The starting design is a nanobody set against a Pseudomonas protein, the bifunctional lytic transglycosylase/amino acid ABC transporter substrate-binding protein, possibly just one domain of it. Every structure and binding outcome here comes from computation, and none has been measured.

Target sequence: MQHNGRIVLSMILGALLATGTSHASSEAPVRIGFLEFPPFSYLDAQQQPQGSMLAFAKRLAEQAGLSVELTPYPPARLYHNLATGTTELTLGATGNPAISAHVLTGKEVIGWIDLRLYFRTGQAAPQLPQDLRGKRLLLIHGFTYWAPEARQLLDDPSLQLRLSKAHGHLAAIELLQRERSDYLLAYQPPVEEALAHSGQPALQGLTLHSLPVSLLLSRHSPRADELLARLEHAYSELKASGELQQWRQRMHLRTEQQASD

Starting nanobody: QVQLVESGGGLVQAGGSLRLSCAASGSISDIDTMGWYRQAPGKQRELVATILGLGPLNYADSVKGRFTISRDNAKNTVYLQMNSLKPEDTAVYYCRHLKDGDYEITAYWGQGTQVTVSS

In silico complex, binder last:
């Protein structure tokens, strides 16, 4: 019985090799989350993302051939969104236990920011923790204060701290200056930005913890490893060209760790 | 008002394990700190462990590697898994909710649960 090899030519091969991927033509923007943290990141009066750190993030992504989508979040929500992959990237402080298992951390430290205990000029610096006993401590609404030295104060009920919070750094500074609190626990950059624009008197402070700032990529992004590798390579290119130094000057970031007080 | 109910305490031999639970009557926010504290007879209440959001913040040195704090947001419950228990762990264990409100931060305490570790 003659059987032609036409079954062979049924050319069914295509069925097993039909793997066309229509996604190779373009990439989705990198989903970048940020905090209200002037002057590094904030929304302007027109609700547009602004700030020197966001400008650097956009430049870094451009160097890597990536577009970006910038979304503001309260701190706890940003940490949650990194832990789920809703946010793929932030430029932020490393060491947060709430997210450390959920992020890849870039090798390069972009700079350092300080968590400080502020007090009115003319007071003696407190001896910690004993001079805080029974005192009023003001916090900024929405921040989680996860650094160990902050937790040593906030988690110790024997200090009998009277805890309160302000909505925004200017409000906090005004309350402190008007003696409505004894101390303010806050990050240096937004406090100094608010002081510079408000005409309020200077404050003194102790640095409790210096926090390194790095790329933080959500492990729950299916492209996390690729994004980190590309962004780190772009970072090294900006460093080699000298452009990175210009960005660090614009951001007024320290490039070396400072010992805490 | 937040009410906290601890459970899971009891008598256990050294080397044993217990799991403490703390059920909150209201929701636990991602910015609230939850914690376990203990007080042995004649001693001051001391920190055991704290958790904020998705991760542990702090452990007392005496319990590191033996105790684990965790939380279940769907159940508004915080847990303390206690392994390799020692007679020195004998104390009343208290749950603390440090609730972060709009303008105030308020501490709430449970009634405590007794843990007794016999040799």
């Amino acid at each position: 019985m003659q059987h032609n090899g036409r079954i062979v030519l049924s050319m069914i091969l295509g069925a097993l090799l039909a793997t066309g991927t229509s996604h190779a033509s373009s990439e989705a923007p990198v989903r970048i989350g940020f905090l209200e943290f002037p002057p590094f990141s904030y929304l302007d009066a027109q609700q547009q993302p602004q700030g020197s750190m966001l400008a650097f993030a956009k430049r870094l992504a451009e160097q890597a051939g990536l577009s970006v989508e910038l979304t503001p979040y309260p701190p706890a929500r940003l940490y949650h969104n990194l832990a789920t992959g809703t946010t793929e990237l932030t430029l932020g402080a490393t060491g947060n236990p709430a997210i450390s298992a959920h992020v890849l951390t870039g090798k390069e430290v972009i700079g350092w920011i300080d968590l400080r205990l502020y007090f009115r000029t003319g007071q003696a610096a407190p001896q910690l923790p004993q001079d805080l006993r029974g005192k009023r401590l003001l916090l900024i609404h929405g921040f989680t204060y996860w650094a160990p030295e902050a937790r040593q104060l906030l988690d110790d009920p024997s200090l009998q701290l009277r805890l309160s919070k302000a909505h925004g750094h200017l409000a906090a500074i005004e309350l402190l200056q008007r003696e409505r609190s004894d101390y303010l626990l806050a990050y240096q950059p937004p406090v100094e930005e608010a002081l510079a624009h408000s005409g309020q008197p200077a404050l003194q402070g102790l640095t409790l913890h210096s926090l390194p700032v790095s790329l933080l990529l959500s492990r729950h992004s299916p492209r996390a490893d690729e994004l980190l590798a590309r962004l780190e390579h772009a970072y090294s290119e900006l460093k080699a060209s000298g452009e990175l130094q210009q960005w660090r000057q614009r951001m007024h970031l320290r490039t070396e760790q400072q010992a805490s007080d | 008002q937040v009410q906290l109910v601890e459970s899971g305490g009891g008598l256990v031999q050294a080397g044993g394990s217990l799991r403490l639970s703390c059920a909150a009557s209201g929701s636990i926010s991602d910015i609230d700190t939850m914690g376990w504290y203990r007080q042995a007879p004649g001693k001051q209440r001391e920190l055991v462990a704290t958790i904020l959001g998705l991760g542990p913040l702090n452990y007392a040195d005496s319990v590191k590697g033996r105790f684990t704090i965790s939380r279940d947001n769907a159940k508004n419950t915080v847990y303390l898994q206690m392994n390799s228990l020692k007679p020195e762990d004998t104390a009343v264990y208290y749950c603390r909710h440090l609730k972060d409100g709009d303008y105030e931060i308020t501490a709430y305490w449970g009634q405590g649960t007794q843990v007794t570790v016999s040799s």

Numbering runs sequentially along each chain, without an antibody numbering scheme. The nanobody's CDR3 lies along a target strand: Leu98 and Ile105 pack against target Leu163, while Asp100 forms a salt bridge and Tyr103 a backbone hydrogen bond with target Lys165. In CDR2, Thr50 hydrogen-bonds to target Asp155, and Leu57 rests on target Trp146 and Arg151. Framework residues Tyr37, Leu47 and Trp109 cover the helical patch around target Asp155 and Pro157.

Each variant changes the nanobody and is compared with the parent sequence, meaning the best design so far.

## Variant 1

Could p.Pro56Arg with p.Tyr103Glu weaken the interaction with the target?

Yes, it is predicted to weaken it greatly. In the parent sequence, Pro56 of CDR2 grazes target Pro97, and Tyr103 of CDR3 lays its ring against target His167. The variant has no reliable pose, so its contacts cannot be read. Losing proline's rigidity may unsettle CDR2, but the two changes cannot be judged separately here.

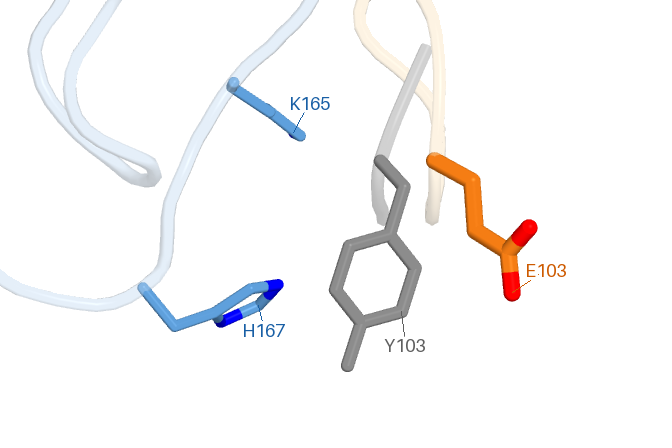
p.Tyr103Glu overlaid on the parent pose near target Lys165 and His167, with the old side chain gray, the new one orange and target residues blue. These views use one predicted model apiece and draw its polar contacts as dashes; the description keeps to bonds found in a majority of the models.

## Variant 2

How does predicted affinity respond to p.Leu52Tyr with p.Leu98Phe?

It falls sharply. Leu52 in CDR2 packs against target Thr144, and Leu98 in CDR3 against target Leu163. With aromatic rings at both positions, the nanobody finds no convincing placement. One or both rings may be too bulky for the space a leucine fills.

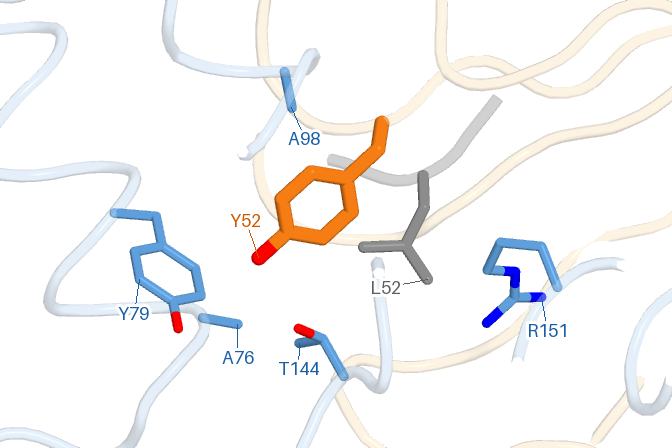
p.Leu52Tyr with target Ala76, Tyr79, Ala98, Thr144 and Arg151.

## Variant 3

On a budget that covers only improved binders, does p.Tyr103Ser qualify?

It qualifies: predicted binding rises substantially, and this becomes the parent sequence. Serine keeps the backbone hydrogen bond to target Lys165, which needs no particular side chain, and gives up the packing on target His167. Elsewhere, Thr33 and Asp102 lose hydrogen bonds to target Arg151 and His167 respectively, and Ile105 leaves target Leu139. These losses do not explain the gain, though they suggest the tyrosine ring is dispensable.

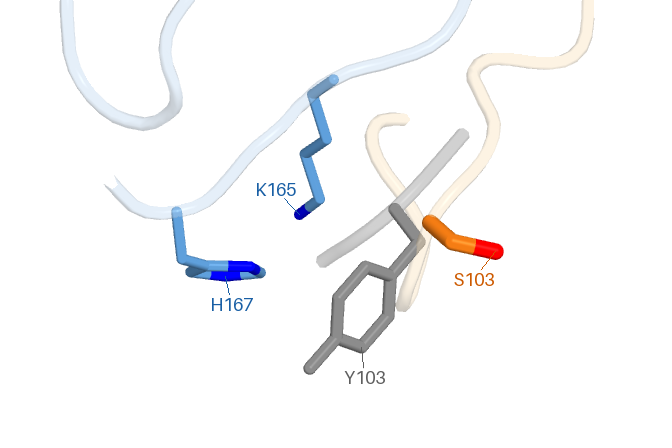
p.Tyr103Ser beside target Lys165 and His167.

## Variant 4

Does p.Thr50Arg favour or disfavour binding?

It strongly disfavours binding in the prediction. Thr50, at the base of CDR2, both packs against and hydrogen-bonds to target Asp155. Arginine might seem a natural partner for that acid, yet no dependable pose emerges. The likely difficulty is fitting a long side chain where a short one already reaches.

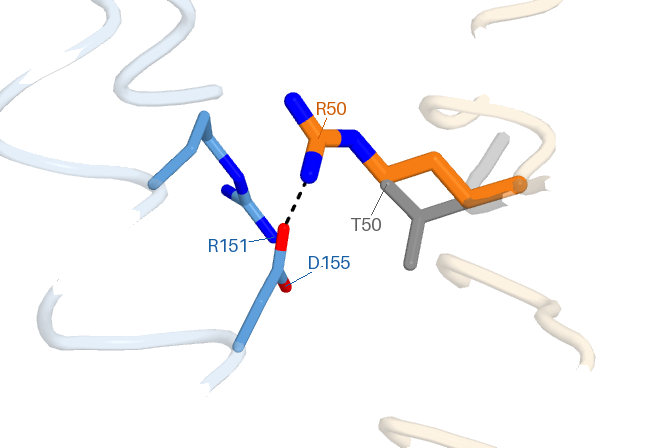
p.Thr50Arg with target Arg151 and Asp155.

## Variant 5

How does the combination of p.Ile31Asn, p.Leu52Ile and p.Ser103Glu rate?

Beneficial, according to the prediction, and all three changes enter the parent sequence. In CDR1, Asn31 brushes target His141 and Gly142 as isoleucine did, but no longer reaches target Lys165. Ile52 preserves the packing on target Thr144, and Glu103 the backbone bond to target Lys165.

Such similar contacts leave the gain unexplained, and no single change can claim it. Glutamate is evidently acceptable at 103 in this setting, which casts suspicion on p.Pro56Arg in the first variant.

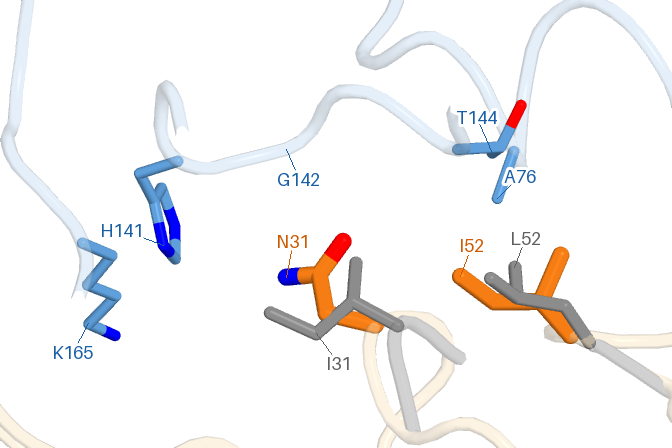
p.Ile31Asn and p.Leu52Ile with target Ala76, His141, Gly142, Thr144 and Lys165.

## Variant 6

If p.Leu57Thr, p.Arg96Phe and p.Gly101Gln were made together, would binding suffer?

Yes, predicted binding suffers badly. Leu57 packs on target Trp146 and Arg151. In CDR3, Arg96 only skims target Leu154, Asp155 and Pro157, while Gly101 has no consistent partner. The variant cannot be placed with confidence. Threonine offers less hydrophobic surface than leucine, a plausible cost, but either CDR3 change could also be responsible.

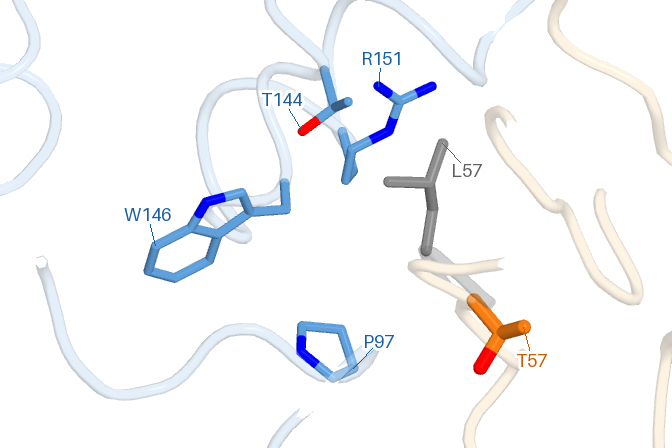
p.Leu57Thr overlaid on the parent pose, with target Pro97, Thr144, Trp146 and Arg151.

## Variant 7

Could p.Gly55Val weaken the interaction?

Yes, the prediction is for weaker binding. Gly55 in CDR2 makes only glancing contact with target Ala98, whereas valine packs against target Ala76, Tyr79, His80 and Ala98. Asn31 also gains a hydrogen bond to target His141, but Leu57 loses its packing on target Trp146. The branched side chain may shift the loop, gaining new contacts at the expense of a more useful one.

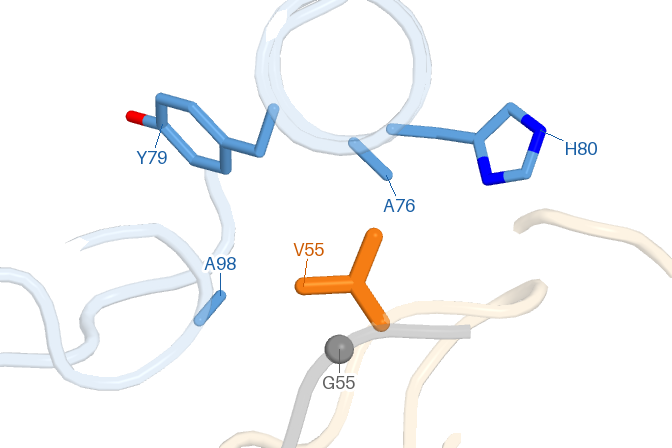
p.Gly55Val with target Ala76, Tyr79, His80 and Ala98.

## Variant 8

What happens to predicted affinity with p.Gly101Tyr?

It drops steeply. Neither glycine nor tyrosine makes a lasting target contact at this CDR3 position, but the salt bridge between nanobody Asp30 and target Arg77 disappears. The effect therefore seems indirect. Glycine allows backbone angles that other residues resist, and replacing it may reshape CDR3 and alter how the whole nanobody sits.

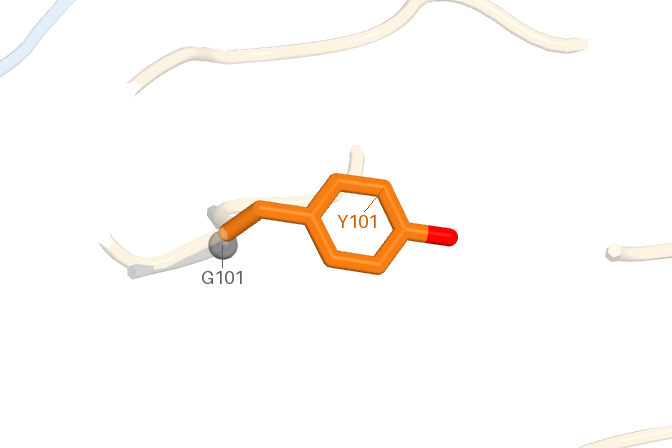
p.Gly101Tyr, with no target residue near enough to be drawn.

## Variant 9

If only gains in binding are worth paying for, does p.Glu103Asp make the cut?

It does not; predicted binding goes down a long way. Aspartate retains both the negative charge and the backbone hydrogen bond to target Lys165, so the contacts offer no explanation. Shortness alone is an unlikely cause, given how well serine fares. A charge held closer to the backbone may disturb the loop.

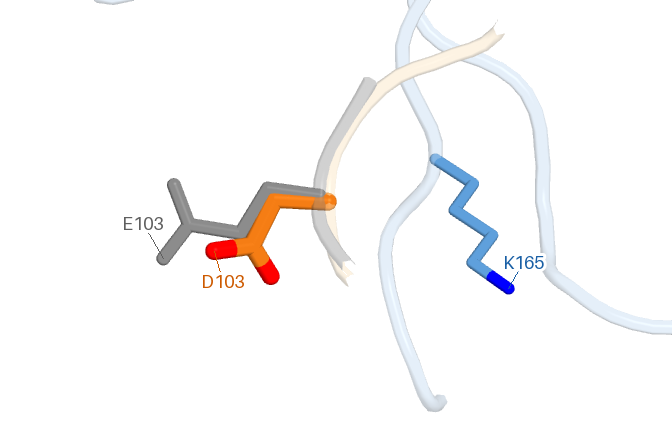
p.Glu103Asp beside target Lys165.

## Variant 10

Is binding favoured or disfavoured by p.Leu57Tyr, p.Glu103Asp and p.Ile105Leu together?

It is predicted to be heavily disfavoured. In the parent sequence, Leu57 covers target Trp146 and Arg151, Glu103 pairs with the backbone of target Lys165, and Ile105 both packs on target Leu163 and bonds to its backbone. No trustworthy pose remains. Isoleucine generally suits strand pairing better than leucine, but p.Glu103Asp is damaging by itself, so little can be concluded about its companions.

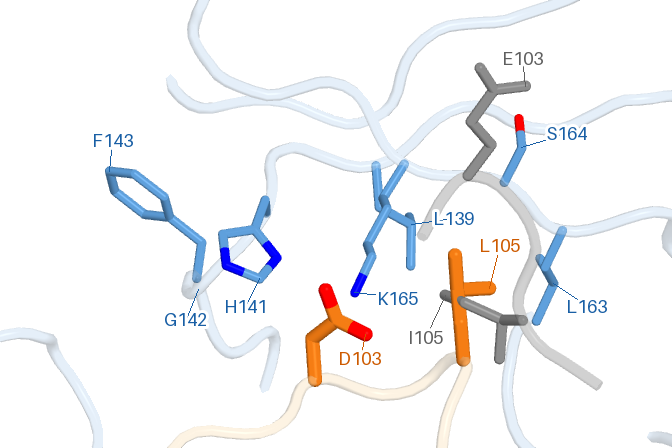
p.Ile105Leu and p.Glu103Asp with target Leu139, His141 to Phe143 and Leu163 to Lys165.

## Variant 11

What rating does p.Asp100Tyr with p.Gly101Ile earn?

Very harmful, on the computed evidence. Asp100 hydrogen-bonds to target His141 and forms the salt bridge with target Lys165, while Gly101 has no stable contact. The variant yields no credible pose. Tyrosine cannot supply the charge, and isoleucine restricts the backbone, so either change could be enough.

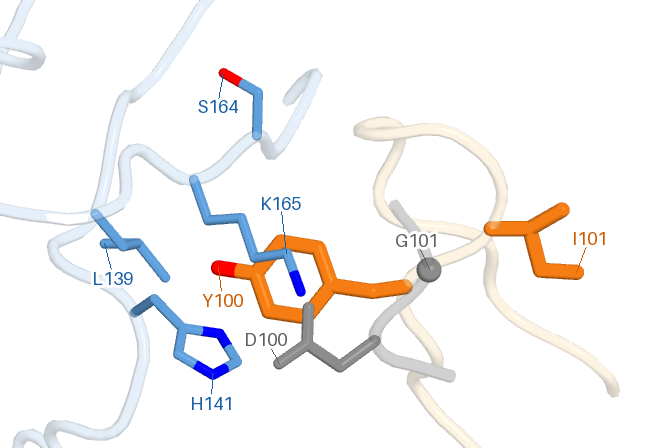
p.Asp100Tyr and p.Gly101Ile overlaid on the parent pose, with target Leu139, His141, Ser164 and Lys165.

## Variant 12

Would binding suffer under p.Asn31Arg with p.Gly55Asp?

Yes, it is expected to suffer severely. Asn31 lightly touches target His141 and Gly142, and Gly55 lightly touches target Ala98. With charges at both positions, the placement becomes uncertain. Arginine may be unwelcome near target Lys165, or position 55 may resist a side chain, as the valine variant suggests.

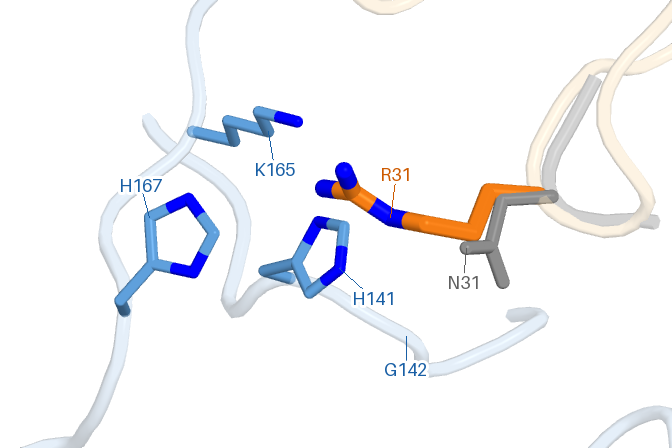
p.Asn31Arg overlaid on the parent pose, with target His141, Gly142, Lys165 and His167.

## Variant 13

Might p.Pro56Met with p.Asn58Tyr loosen the nanobody's hold?

Yes, the predicted hold is far weaker. Pro56 grazes target Pro97 and Ala98, while Asn58, also in CDR2, packs on target Arg151 and hydrogen-bonds to target Asp155. The variant has no well-defined pose. Tyrosine probably cannot reproduce that short-range bond, and methionine lacks proline's constraint, but their effects cannot be separated.

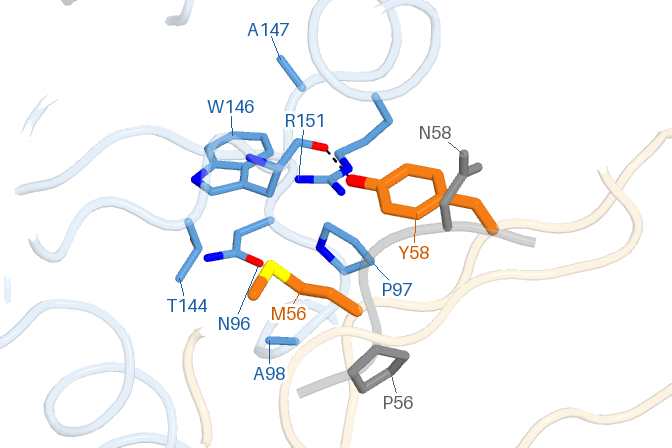
p.Pro56Met and p.Asn58Tyr with target Asn96 to Ala98, Thr144, Trp146, Ala147 and Arg151.

## Variant 14

Where does predicted affinity go with p.Asp100Glu, p.Gly101Tyr and p.Ile105Trp?

It goes far down, and the pose is unresolved. Glutamate keeps the charge that Asp100 presents to target His141 and Lys165 but extends its reach. Tryptophan is much larger than the Ile105 that fits against target Leu163. Either might disrupt the strand contact, although p.Gly101Tyr alone already produces a large loss.

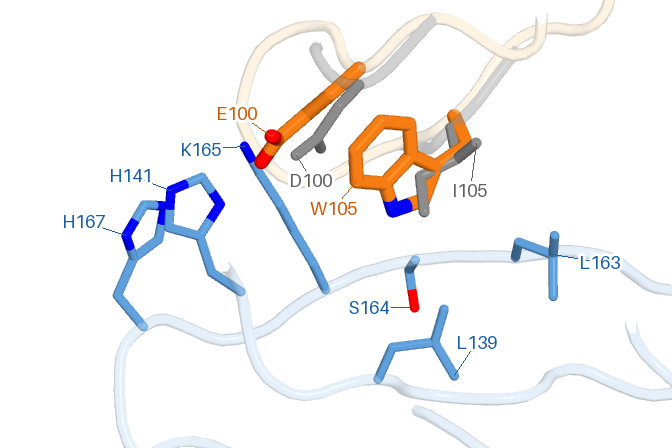
p.Ile105Trp and p.Asp100Glu overlaid on the parent pose, with target Leu139, His141, Leu163 to Lys165 and His167.

## Variant 15

With funds for stronger binders only, does p.Asn31Tyr with p.Leu54Phe qualify?

It does: predicted binding goes up, and both changes join the parent sequence. Tyr31 packs against target His141 and Gly142, which asparagine only brushes. Phe54 in CDR2 maintains leucine's contact with target His80, and Leu57 gains packing on target Thr144. Flat aromatic rings suit histidine side chains and exposed glycine backbone, which may explain the improvement, though the credit belongs to the pair.

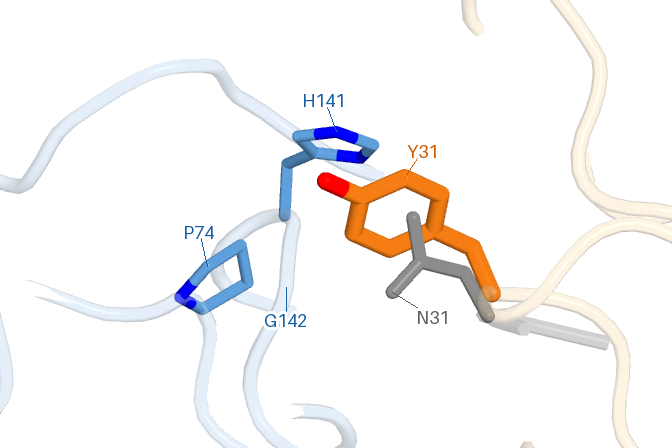
p.Asn31Tyr with target Pro74, His141 and Gly142.

## Variant 16

Does p.Leu57Arg work for or against binding?

It works strongly against predicted binding. Leu57 now packs on target Thr144, Trp146 and Arg151, and with arginine in its place no reliable pose is found. The change probably spoils a hydrophobic fit while putting a positive charge beside target Arg151.

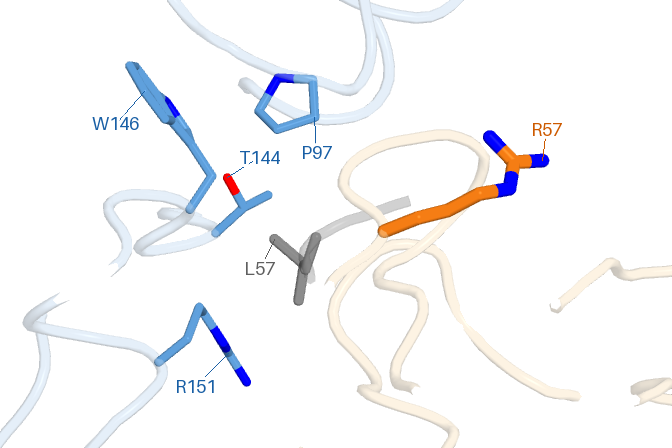
p.Leu57Arg with target Pro97, Thr144, Trp146 and Arg151.

## What the target wants

The best design overall is variant 15, which differs from the start by p.Ile31Tyr, p.Leu52Ile, p.Leu54Phe and p.Tyr103Glu. Its modelled interface is confident, and its predicted binding is far better than the starting design's.

Final nanobody: QVQLVESGGGLVQAGGSLRLSCAASGSISDYDTMGWYRQAPGKQRELVATIIGFGPLNYADSVKGRFTISRDNAKNTVYLQMNSLKPEDTAVYYCRHLKDGDEEITAYWGQGTQVTVSS

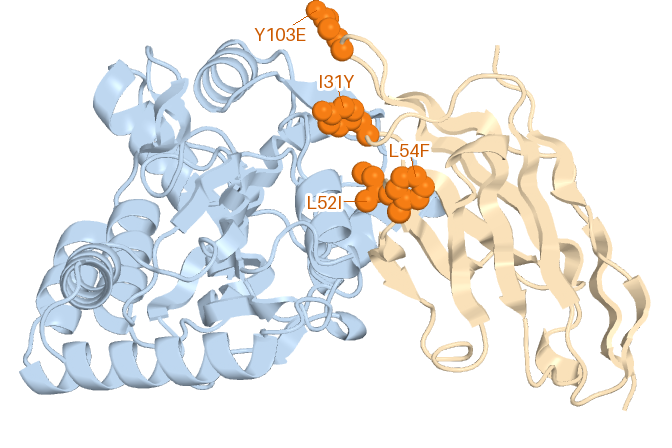
The final complex, with the target pale blue, the nanobody pale orange and side chains that differ from the start shown as orange spheres.

The predictions favour a CDR3 that pairs with the target's strand, through backbone bonds from Glu103 to target Lys165 and from Ile105 to target Leu163. Asp100 supplies an acid for target Lys165 and His141, and position 101 is best left as glycine. At 103, serine or glutamate is preferred to tyrosine or aspartate.

Around target Asp155, the predictions favour short polar side chains, Thr50 and Asn58, with framework Tyr37, Leu47 and Trp109 covering that residue and target Pro157. Moderate aliphatic side chains, Ile52 and Leu57, suit the patch of target Thr144, Trp146 and Arg151. The aromatic pair Tyr31 and Phe54 suits target His141 and His80, while Asp30 balances target Arg77. Gly55 and Pro56 are worth keeping beside target Ala98, although proline is only ever replaced alongside another change.

The clearest things to avoid, each predicted to be harmful alone, are arginine at 50 or 57, valine at 55, tyrosine at 101 and aspartate at 103.